Mutational analysis of a minibinder against a single-stranded DNA-binding protein

The target is a single-stranded DNA-binding protein from Alphaproteobacteria.

Target sequence: MIDNATFQIIGRIGNINTSDKVTRISLATDRPVKGEQDNWTTKTNWLSVTVFNEALRKRLKNSKVGKKGNKLIVQGSLQENNYEKNGETIYTTNLVAQDFDVIAFTSDSK

Starting binder sequence: GEEEAFNQLVGLALIYLRQDGDPDDLRDFARDLYEVFQEEDDGAFTEDEEEFVEELVARVREALAQ

Folding the sequences together gives this model.
Amino acid sequence: MIDNATFQIIGRIGNINTSDKVTRISLATDRPVKGEQDNWTTKTNWLSVTVFNEALRKRLKNSKVGKKGNKLIVQGSLQENNYEKNGETIYTTNLVAQDFDVIAFTSDSK
Amino acid sequence: GEEEAFNQLVGLALIYLRQDGDPDDLRDFARDLYEVFQEEDDGAFTEDEEEFVEELVARVREALAQ
Repeated sequence: MIDNATFQIIGRIGNINTSDKVTRISLATDRPVKGEQDNWTTKTNWLSVTVFNEALRKRLKNSKVGKKGNKLIVQGSLQENNYEKNGETIYTTNLVAQDFDVIAFTSDSK
Repeated sequence: GEEEAFNQLVGLALIYLRQDGDPDDLRDFARDLYEVFQEEDDGAFTEDEEEFVEELVARVREALAQ
């Protein structure tokens, strides 16, 4: 089977929150956008990635790894779980991590 | 907004159950989601955690009945 729905994000950790069964990583990515009168500015995209895998969550608990400002590369799957609410289909898509690596540590890691 | 964020958590709970999550743990998982996704400064969800948990569990069970 060659079906595939995956993502890759390179971004900096904004927030990271961990509990017993789940970790949420908020990743910031910047892109240039054209403003008024052809001025260029930067827009920050905030993307929430969810981690269920225990080994990955354990690595993120290391304060040097799961630190705000670290630049991560995250690979994972796009997962949809639509459901019905009051006769309306509610569309949900979640970013679920399968692996990550730290590609740049923040200078504020002290 | 808040409704969209809540809907995403319903989706995460459904994913959890499909990936070997124990349905009997759904309430505990809902508490984990609240802890991880509630931001104290912004108040992303209700301040009443039990209200959040009961609403999430009910919505997930309704979705599974489909």

All structures and changes in binding described here are computed predictions, not measurements.

The first variant carries p.Phe29Arg and p.Val36Arg in helix 2 of the binder and p.Arg59Leu in helix 3. In the starting design, Phe29 rests on target Lys21 and Phe52, Val36 on target Asn17, Thr18, Ser19 and Arg24, and Arg59 on target Tyr83 and Lys85. Computed binding falls sharply against the reference, meaning the best design so far, here the starting one. No reliable complex emerges. The new arginines may be repelled by the target's Lys21 and Arg24, but no single mutation can be blamed.

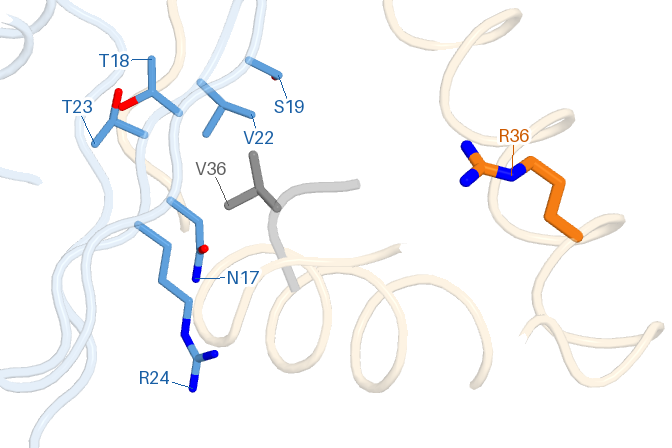
Binder p.Val36Arg, overlaid on the reference pose near target Asn17, Ser19 and Arg24, with the old side chain gray, the new one orange and target residues blue. In every panel, a dashed line is a polar contact in that particular model; a bond that most other predictions lack is treated as absent in the text.

The next variant changes only the binder's Val36, which lies against target residues Asn17 to Ser19 and Arg24, through p.Val36Glu. It is predicted to be strongly deleterious, and its binding mode is uncertain. Although glutamate could in principle pair with the target's Arg24, the cost of partly burying a charge where a compact nonpolar group sat probably outweighs any attraction.

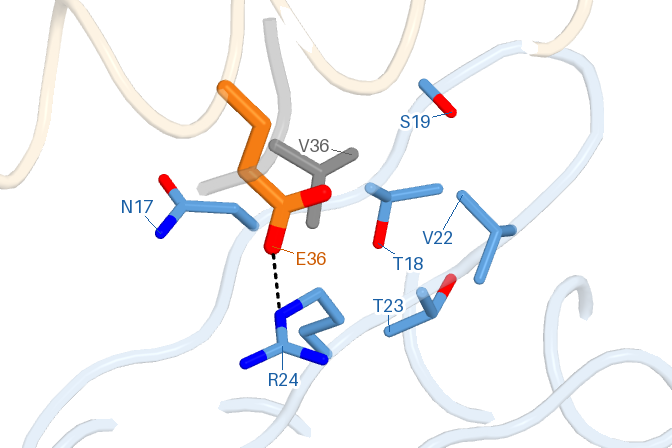
Binder p.Val36Glu beside target Asn17, Thr18, Ser19 and Arg24.

In helix 1, p.Leu12Phe replaces a binder leucine that packs against target Thr50 and Asn94. The variant underperforms badly in silico and cannot be placed on the target with confidence. A rigid aromatic ring may be too bulky for the space over these strand residues.

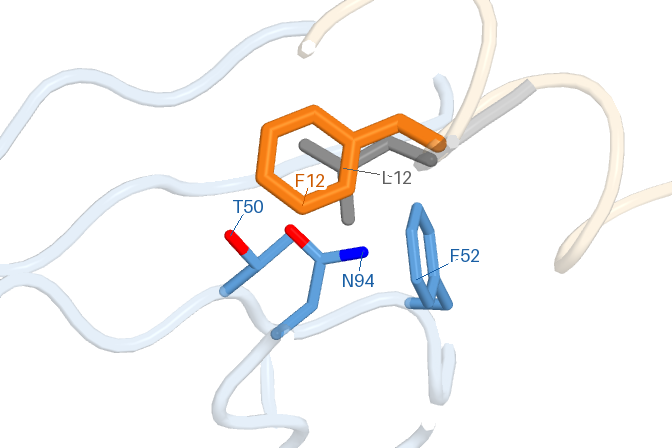
Binder p.Leu12Phe with target Thr50, Phe52 and Asn94.

The mutation p.Arg59Met concerns the binder arginine that leans on target Tyr83 and Lys85, its positive charge close to that of the lysine. It is predicted to be beneficial, and the variant becomes the reference. Methionine retains both packing contacts, although binder Glu3 loses its salt bridge to target Lys85. The likely advantage is a long, flexible side chain that covers the same surface without charge repulsion.

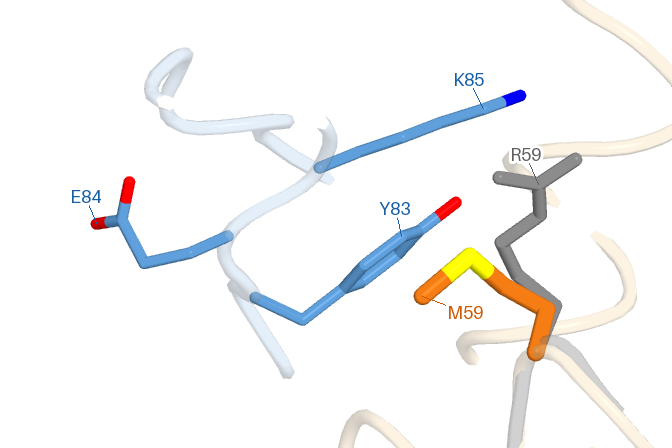
Binder p.Arg59Met with target Tyr83, Glu84 and Lys85.

On this background, p.Phe29Leu shrinks the helix 2 residue that touches target Lys21 and Phe52. Computed binding goes up, and the mutation is carried forward. Leu29 reaches only Lys21, but binder Leu12 now meets target Phe52, while binder Asp32 and Glu39 gain packing against target Asp20 and Asn17, respectively. A smaller hydrophobic residue may let both helices settle more closely onto the target.

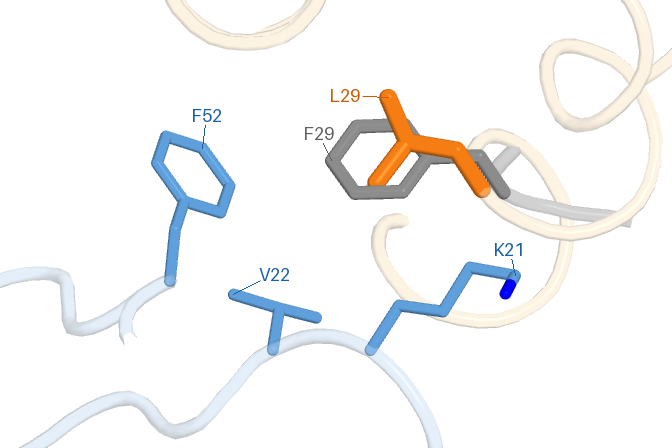
Binder p.Phe29Leu near target Lys21, Val22 and Phe52.

The following variant combines p.Gly11Ser, p.Tyr16Trp and p.Arg18His in helix 1. Gly11 only grazes target Asn81, Thr92 and Asn94, Tyr16 packs against target Phe52, and Arg18 forms a hydrogen bond with target Asn81. The combination outperforms the reference in silico and replaces it. Ser11 hydrogen-bonds to target Thr92 and Asn94, while Trp16 and His18 keep their predecessors' partners. Binder Asn7 also gains a backbone hydrogen bond with target Tyr83 and a bond to target Lys85. A small hydroxyl plausibly suits the polar strand surface, and a larger ring the phenylalanine, but their contributions cannot be separated.

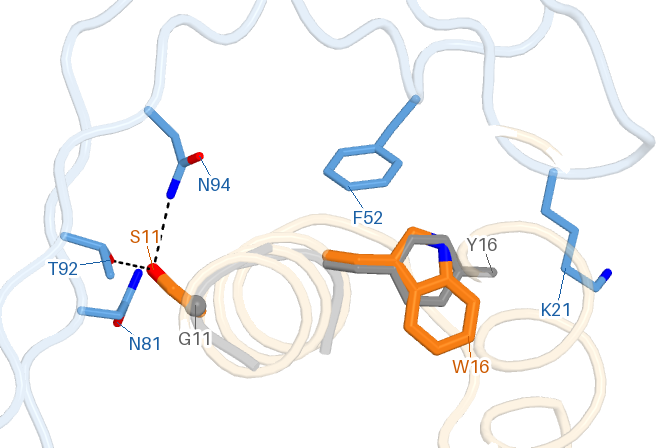
Binder p.Gly11Ser and p.Tyr16Trp with target Phe52, Asn81, Thr92 and Asn94.

At the end of helix 1, p.Gln19Met alters a binder residue that now makes only glancing contact with target Phe52, Gln79 and Val96. The predicted effect is neutral, so the reference stays. Met19 packs against target Val96, and binder Val36 picks up target Ser19, but these contacts are perhaps too peripheral to matter.

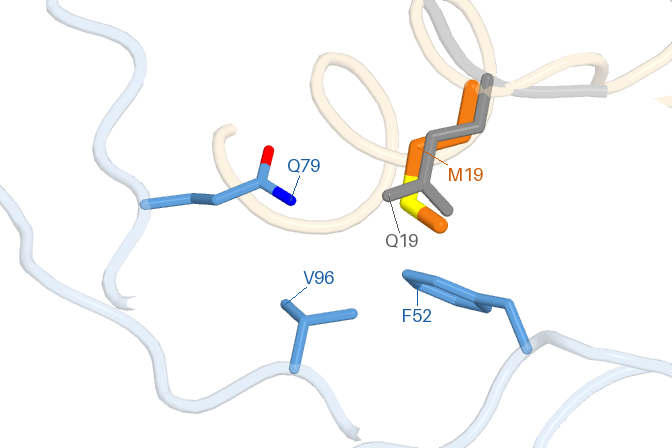
Binder p.Gln19Met near target Phe52, Gln79 and Val96.

In helix 2, p.Glu39Leu replaces a glutamate that just brushes target Asn17. Computed binding is essentially unchanged, and the mutation is not retained. Leucine packs against that asparagine, and binder Val36 again reaches target Ser19. A polar amide at the rim probably offers little reward for hydrophobic contact.

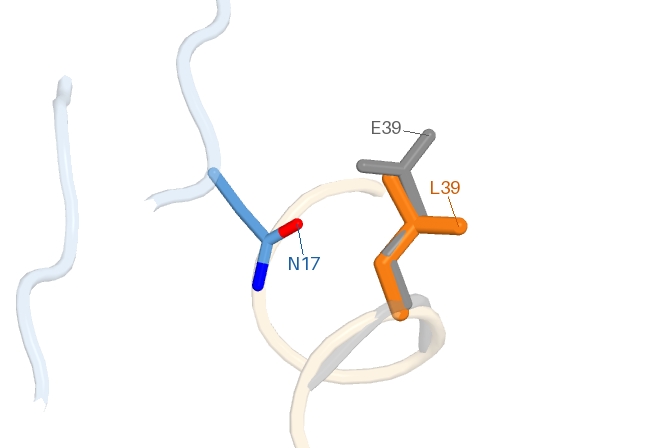
Binder p.Glu39Leu beside target Asn17.

With p.Trp16Asp, the binder exchanges the ring that rests on target Phe52 for a short acidic group. This is predicted to be highly deleterious, and no dependable pose is found. Tyrosine and tryptophan both offer the phenylalanine a broad aromatic surface, whereas aspartate would leave it poorly covered and next to a charge.

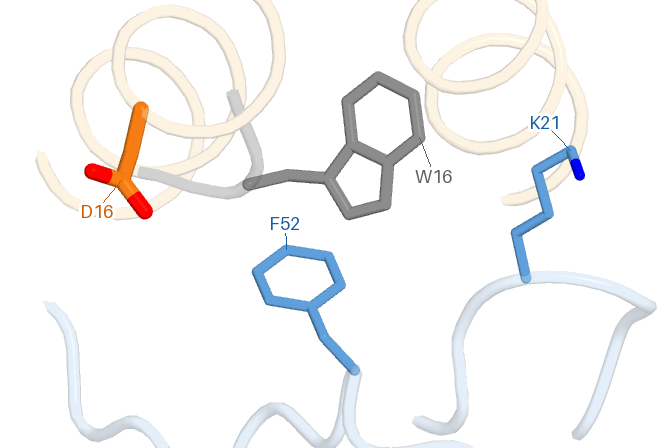
Binder p.Trp16Asp, overlaid on the reference pose near target Lys21 and Phe52.

Another variant brings together p.Asp28Leu, p.Asp32Ile and p.Glu39Leu in helix 2. Asp28 packs against target Lys21, and Glu39 lies at the edge of target Asn17. Asp32 hydrogen-bonds to target Ser19 and to the backbone of Asp20 and Lys21, despite the nearby negative charge of Asp20. Computed binding drops steeply, leaving no trustworthy complex. Since p.Glu39Leu alone is neutral, suspicion falls on the loss of one or both aspartates. Aliphatic side chains can neither accept hydrogen bonds from this target loop nor complement its lysine.

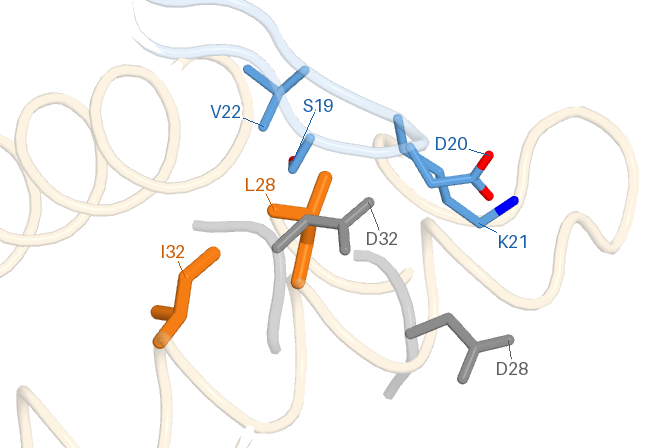
Binder p.Asp32Ile and p.Asp28Leu, overlaid on the reference pose beside target Ser19, Asp20, Lys21 and Val22.

The mutation p.Phe37Ile replaces the helix 2 ring that lies against target Arg24. The variant underperforms in silico. Isoleucine still touches the arginine, but binder Glu40 loses its salt bridge to it and its hydrogen bond to target Ser48, and binder Asp28 leaves target Lys21. An aromatic face can interact favorably with a guanidinium group and may hold Arg24 in place for these neighboring interactions.

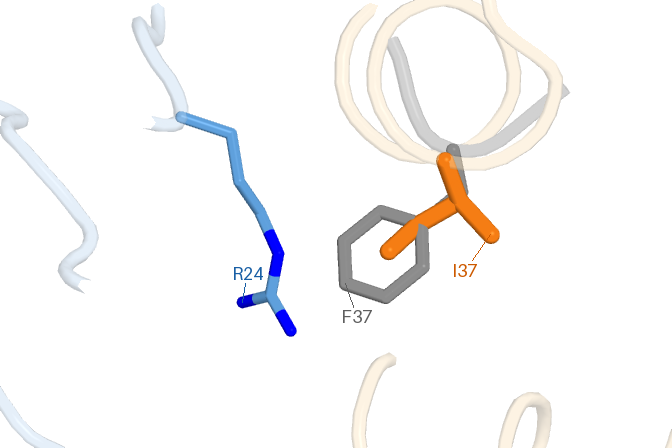
Binder p.Phe37Ile against target Arg24.

Next, p.Leu12Gly removes the binder side chain that now spans target Thr50, Phe52 and Asn94. Computed binding goes down substantially. Glycine scarcely reaches Phe52 and Asn94, binder Gln8 loses its hydrogen bond to target Asn94, and binder Ser11 no longer packs against target Thr92. The mutation probably leaves a cavity at the center of the interface and may also loosen the helix.

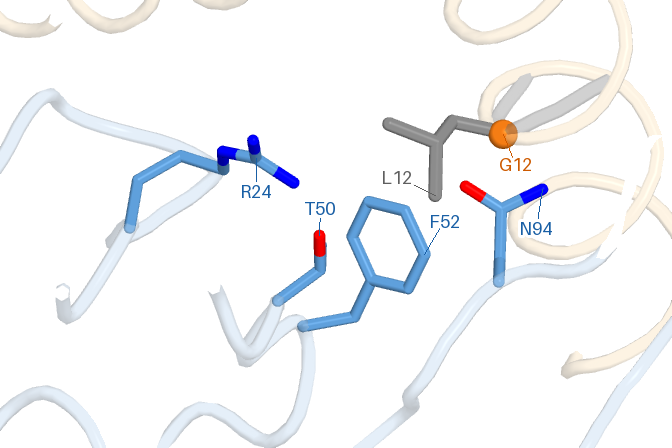
Binder p.Leu12Gly with target Arg24, Thr50, Phe52 and Asn94.

A variant spanning all three helices carries p.Gln19Met, p.Glu39Arg and p.Ala63Val. Gln19 skims target Phe52, Gln79 and Val96, Glu39 skims target Asn17, and Ala63 packs against target Tyr83. Together they are predicted to be neutral and are not kept. Met19 contacts target Val96, Val63 stays on Tyr83, and Arg39 finds no stable partner. Binder Val36 gains target Ser19, while binder Glu40 releases target Arg24 and Ser48, and binder Gln66 stops packing on target Glu84. Gains and losses may cancel, and the Glu40 bonds appear dispensable in this setting.

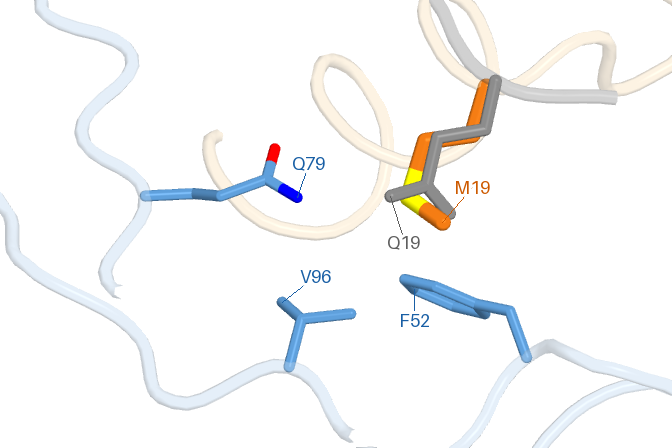
Binder p.Gln19Met with target Phe52, Gln79 and Val96.

In helix 1, p.Leu14Arg changes a binder residue that packs against target Asn81. The mutation is predicted to be deleterious. Arginine makes no lasting contact, and although binder Ser11 now bonds to Asn81, binder Asn7 loses its hydrogen bonds to target Tyr83 and Lys85. Leucine's compact nonpolar shape seems to seat this side of the helix better.

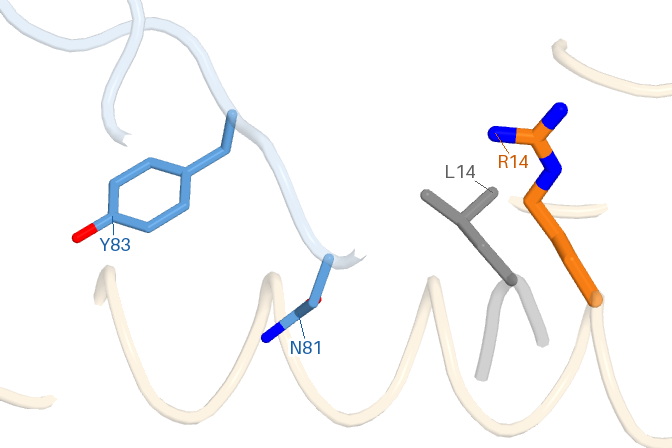
Binder p.Leu14Arg near target Asn81 and Tyr83.

The mutation p.Leu12Phe is then applied to the current reference, where the leucine contacts target Thr50, Phe52 and Asn94. It underperforms by a wide margin in silico. Phenylalanine touches the same residues, so the contacts alone do not explain the loss. Taken with the glycine variant, the result suggests a site closely matched to leucine in size and shape.

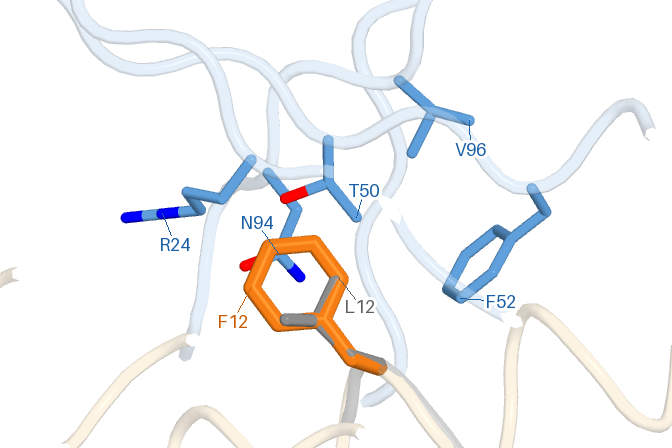
Binder p.Leu12Phe among target Thr50, Phe52, Asn94 and Val96.

In helix 2, p.Leu29Gln puts an amide in place of the leucine that rests on target Lys21. A large fall in computed binding follows. Gln29 has no consistent target contact. Binder His18 and Asp32 lose hydrogen bonds to target Asn81 and the Asp20 backbone, respectively, and binder Ser11 loses packing against target Thr92. Such scattered changes suggest that a hydrophobic residue here helps position both helices, with leucine fitting better than phenylalanine.

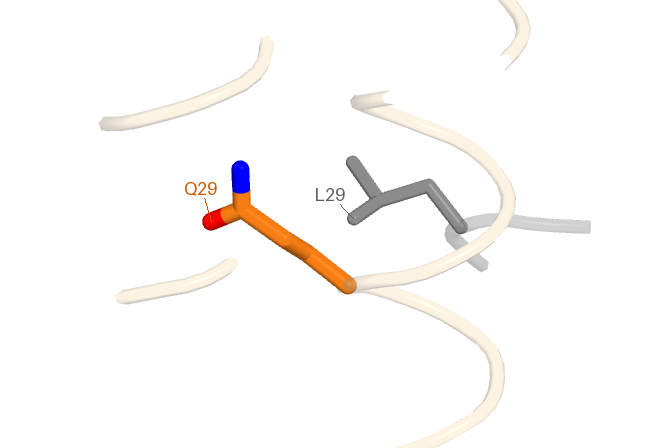
Binder p.Leu29Gln, with the reference binder overlaid on the variant's pose and no target residue close enough to be drawn.

A further variant combines p.Asn7Pro and p.His18Thr in helix 1 with p.Asp32Glu in helix 2. Asn7 hydrogen-bonds to target Tyr83 and Lys85 and packs against Ile90, His18 bonds to target Asn81, and Asp32 holds the target loop from Ser19 to Lys21. Computed binding goes down. Pro7 keeps only Ile90, and Thr18 of the binder has no steady partner. Glu32 preserves the loop bonds and adds a salt bridge to target Lys21 and a bond to the Val22 backbone. Meanwhile, binder Asp25 and Asp28 lose their salt bridge and packing with Lys21, and binder Glu40 releases target Ser48. The missing helix 1 bonds, or distortion by proline, could explain the decline, but no mutation is isolated.

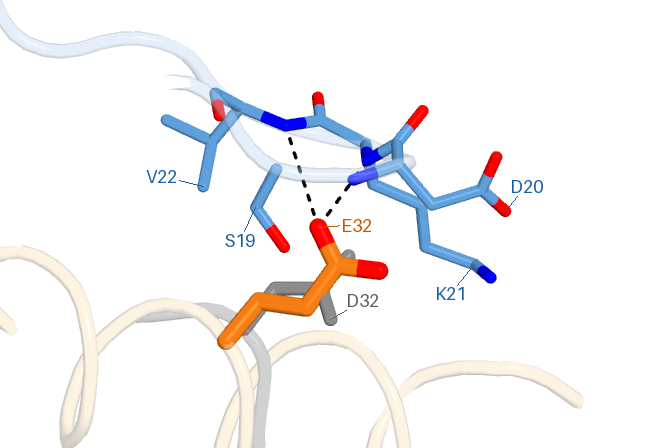
Binder p.Asp32Glu with target Ser19, Asp20, Lys21 and Val22.

At the binder's C terminus, p.Gln66Met replaces a glutamine that packs against target Glu84 and hydrogen-bonds to its backbone. The variant underperforms the reference in silico. Methionine keeps the packing but not the bond, and new contacts of binder Leu14 with target Tyr83 and binder Val36 with target Ser19 do not compensate. The exposed strand backbone probably prefers a polar partner.

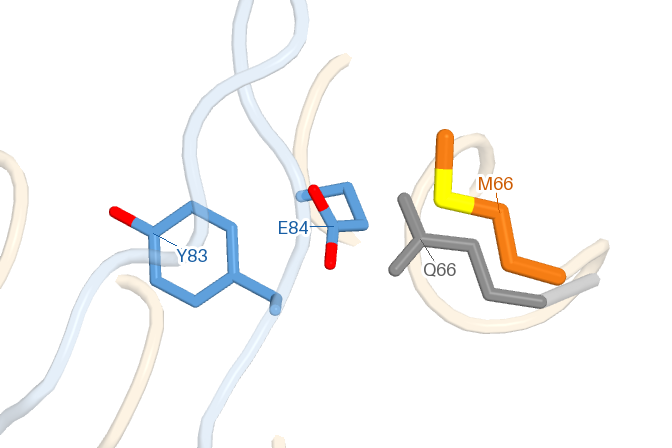
Binder p.Gln66Met beside target Tyr83 and Glu84.

The mutation p.Leu14His returns to the binder leucine lying against target Asn81. The predicted effect is deleterious. His14 packs against and hydrogen-bonds to Asn81, but binder His18 loses its own bond to that residue. The histidines may compete for the same amide, so that nonpolar packing is given up without a net polar gain.

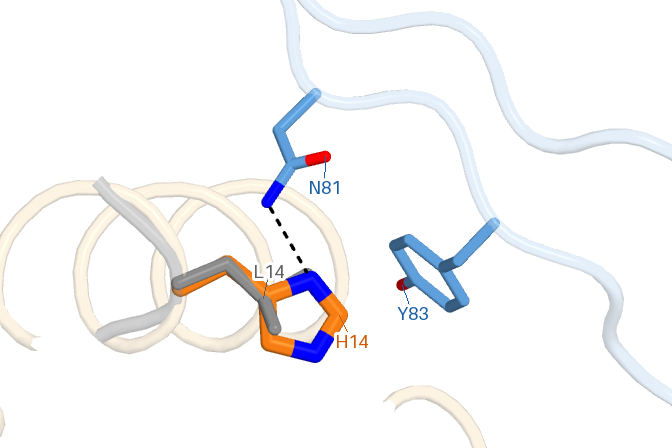
Binder p.Leu14His near target Asn81 and Tyr83.

The best design overall carries p.Gly11Ser, p.Tyr16Trp, p.Arg18His, p.Phe29Leu and p.Arg59Met. It far outperforms the starting design in silico, and its interface is predicted with confidence.

Final binder sequence: GEEEAFNQLVSLALIWLHQDGDPDDLRDLARDLYEVFQEEDDGAFTEDEEEFVEELVAMVREALAQ

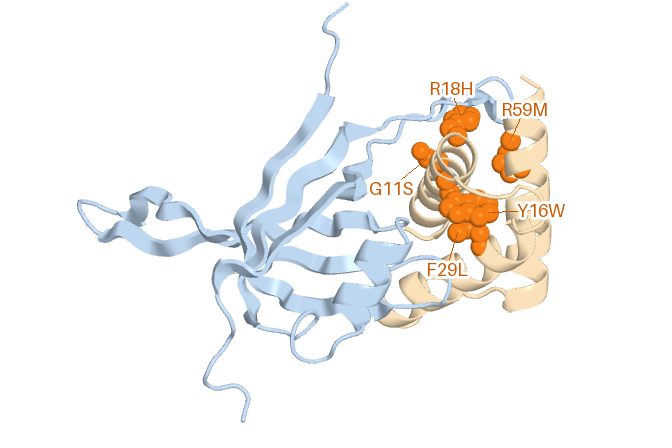
The final complex, with the target pale blue, the binder pale orange and side chains that differ from the start shown as orange spheres.

The predictions favor a closely fitted hydrophobic center on helix 1. Binder position 12 needs leucine rather than glycine or phenylalanine over target Thr50, Phe52 and Asn94, and position 16 an aromatic ring on target Phe52. The unvaried Ile15 packs alongside them, and position 14 prefers leucine to arginine or histidine. Around this center, binder Asn7, Gln8, Ser11 and His18 supply hydrogen bonds to target Asn81, Tyr83, Lys85, Thr92 and Asn94, although none is tested alone.

On helix 2, the predictions favor leucine at position 29, valine at 36 and an aromatic ring at 37 against target Arg24, and they point less firmly to acidic residues at 28 and 32 facing the target's Ser19 to Lys21 loop. Further along the binder, they favor uncharged methionine at 59 beside target Lys85 and a hydrogen-bonding residue at 66. Added hydrophobic contact at positions 19 and 39 brings no computed gain. The changes to avoid are charge at the packed positions 14, 16 and 36, a polar residue at 29, and the exchange of hydrogen-bonding side chains for nonpolar ones where the target presents its backbone.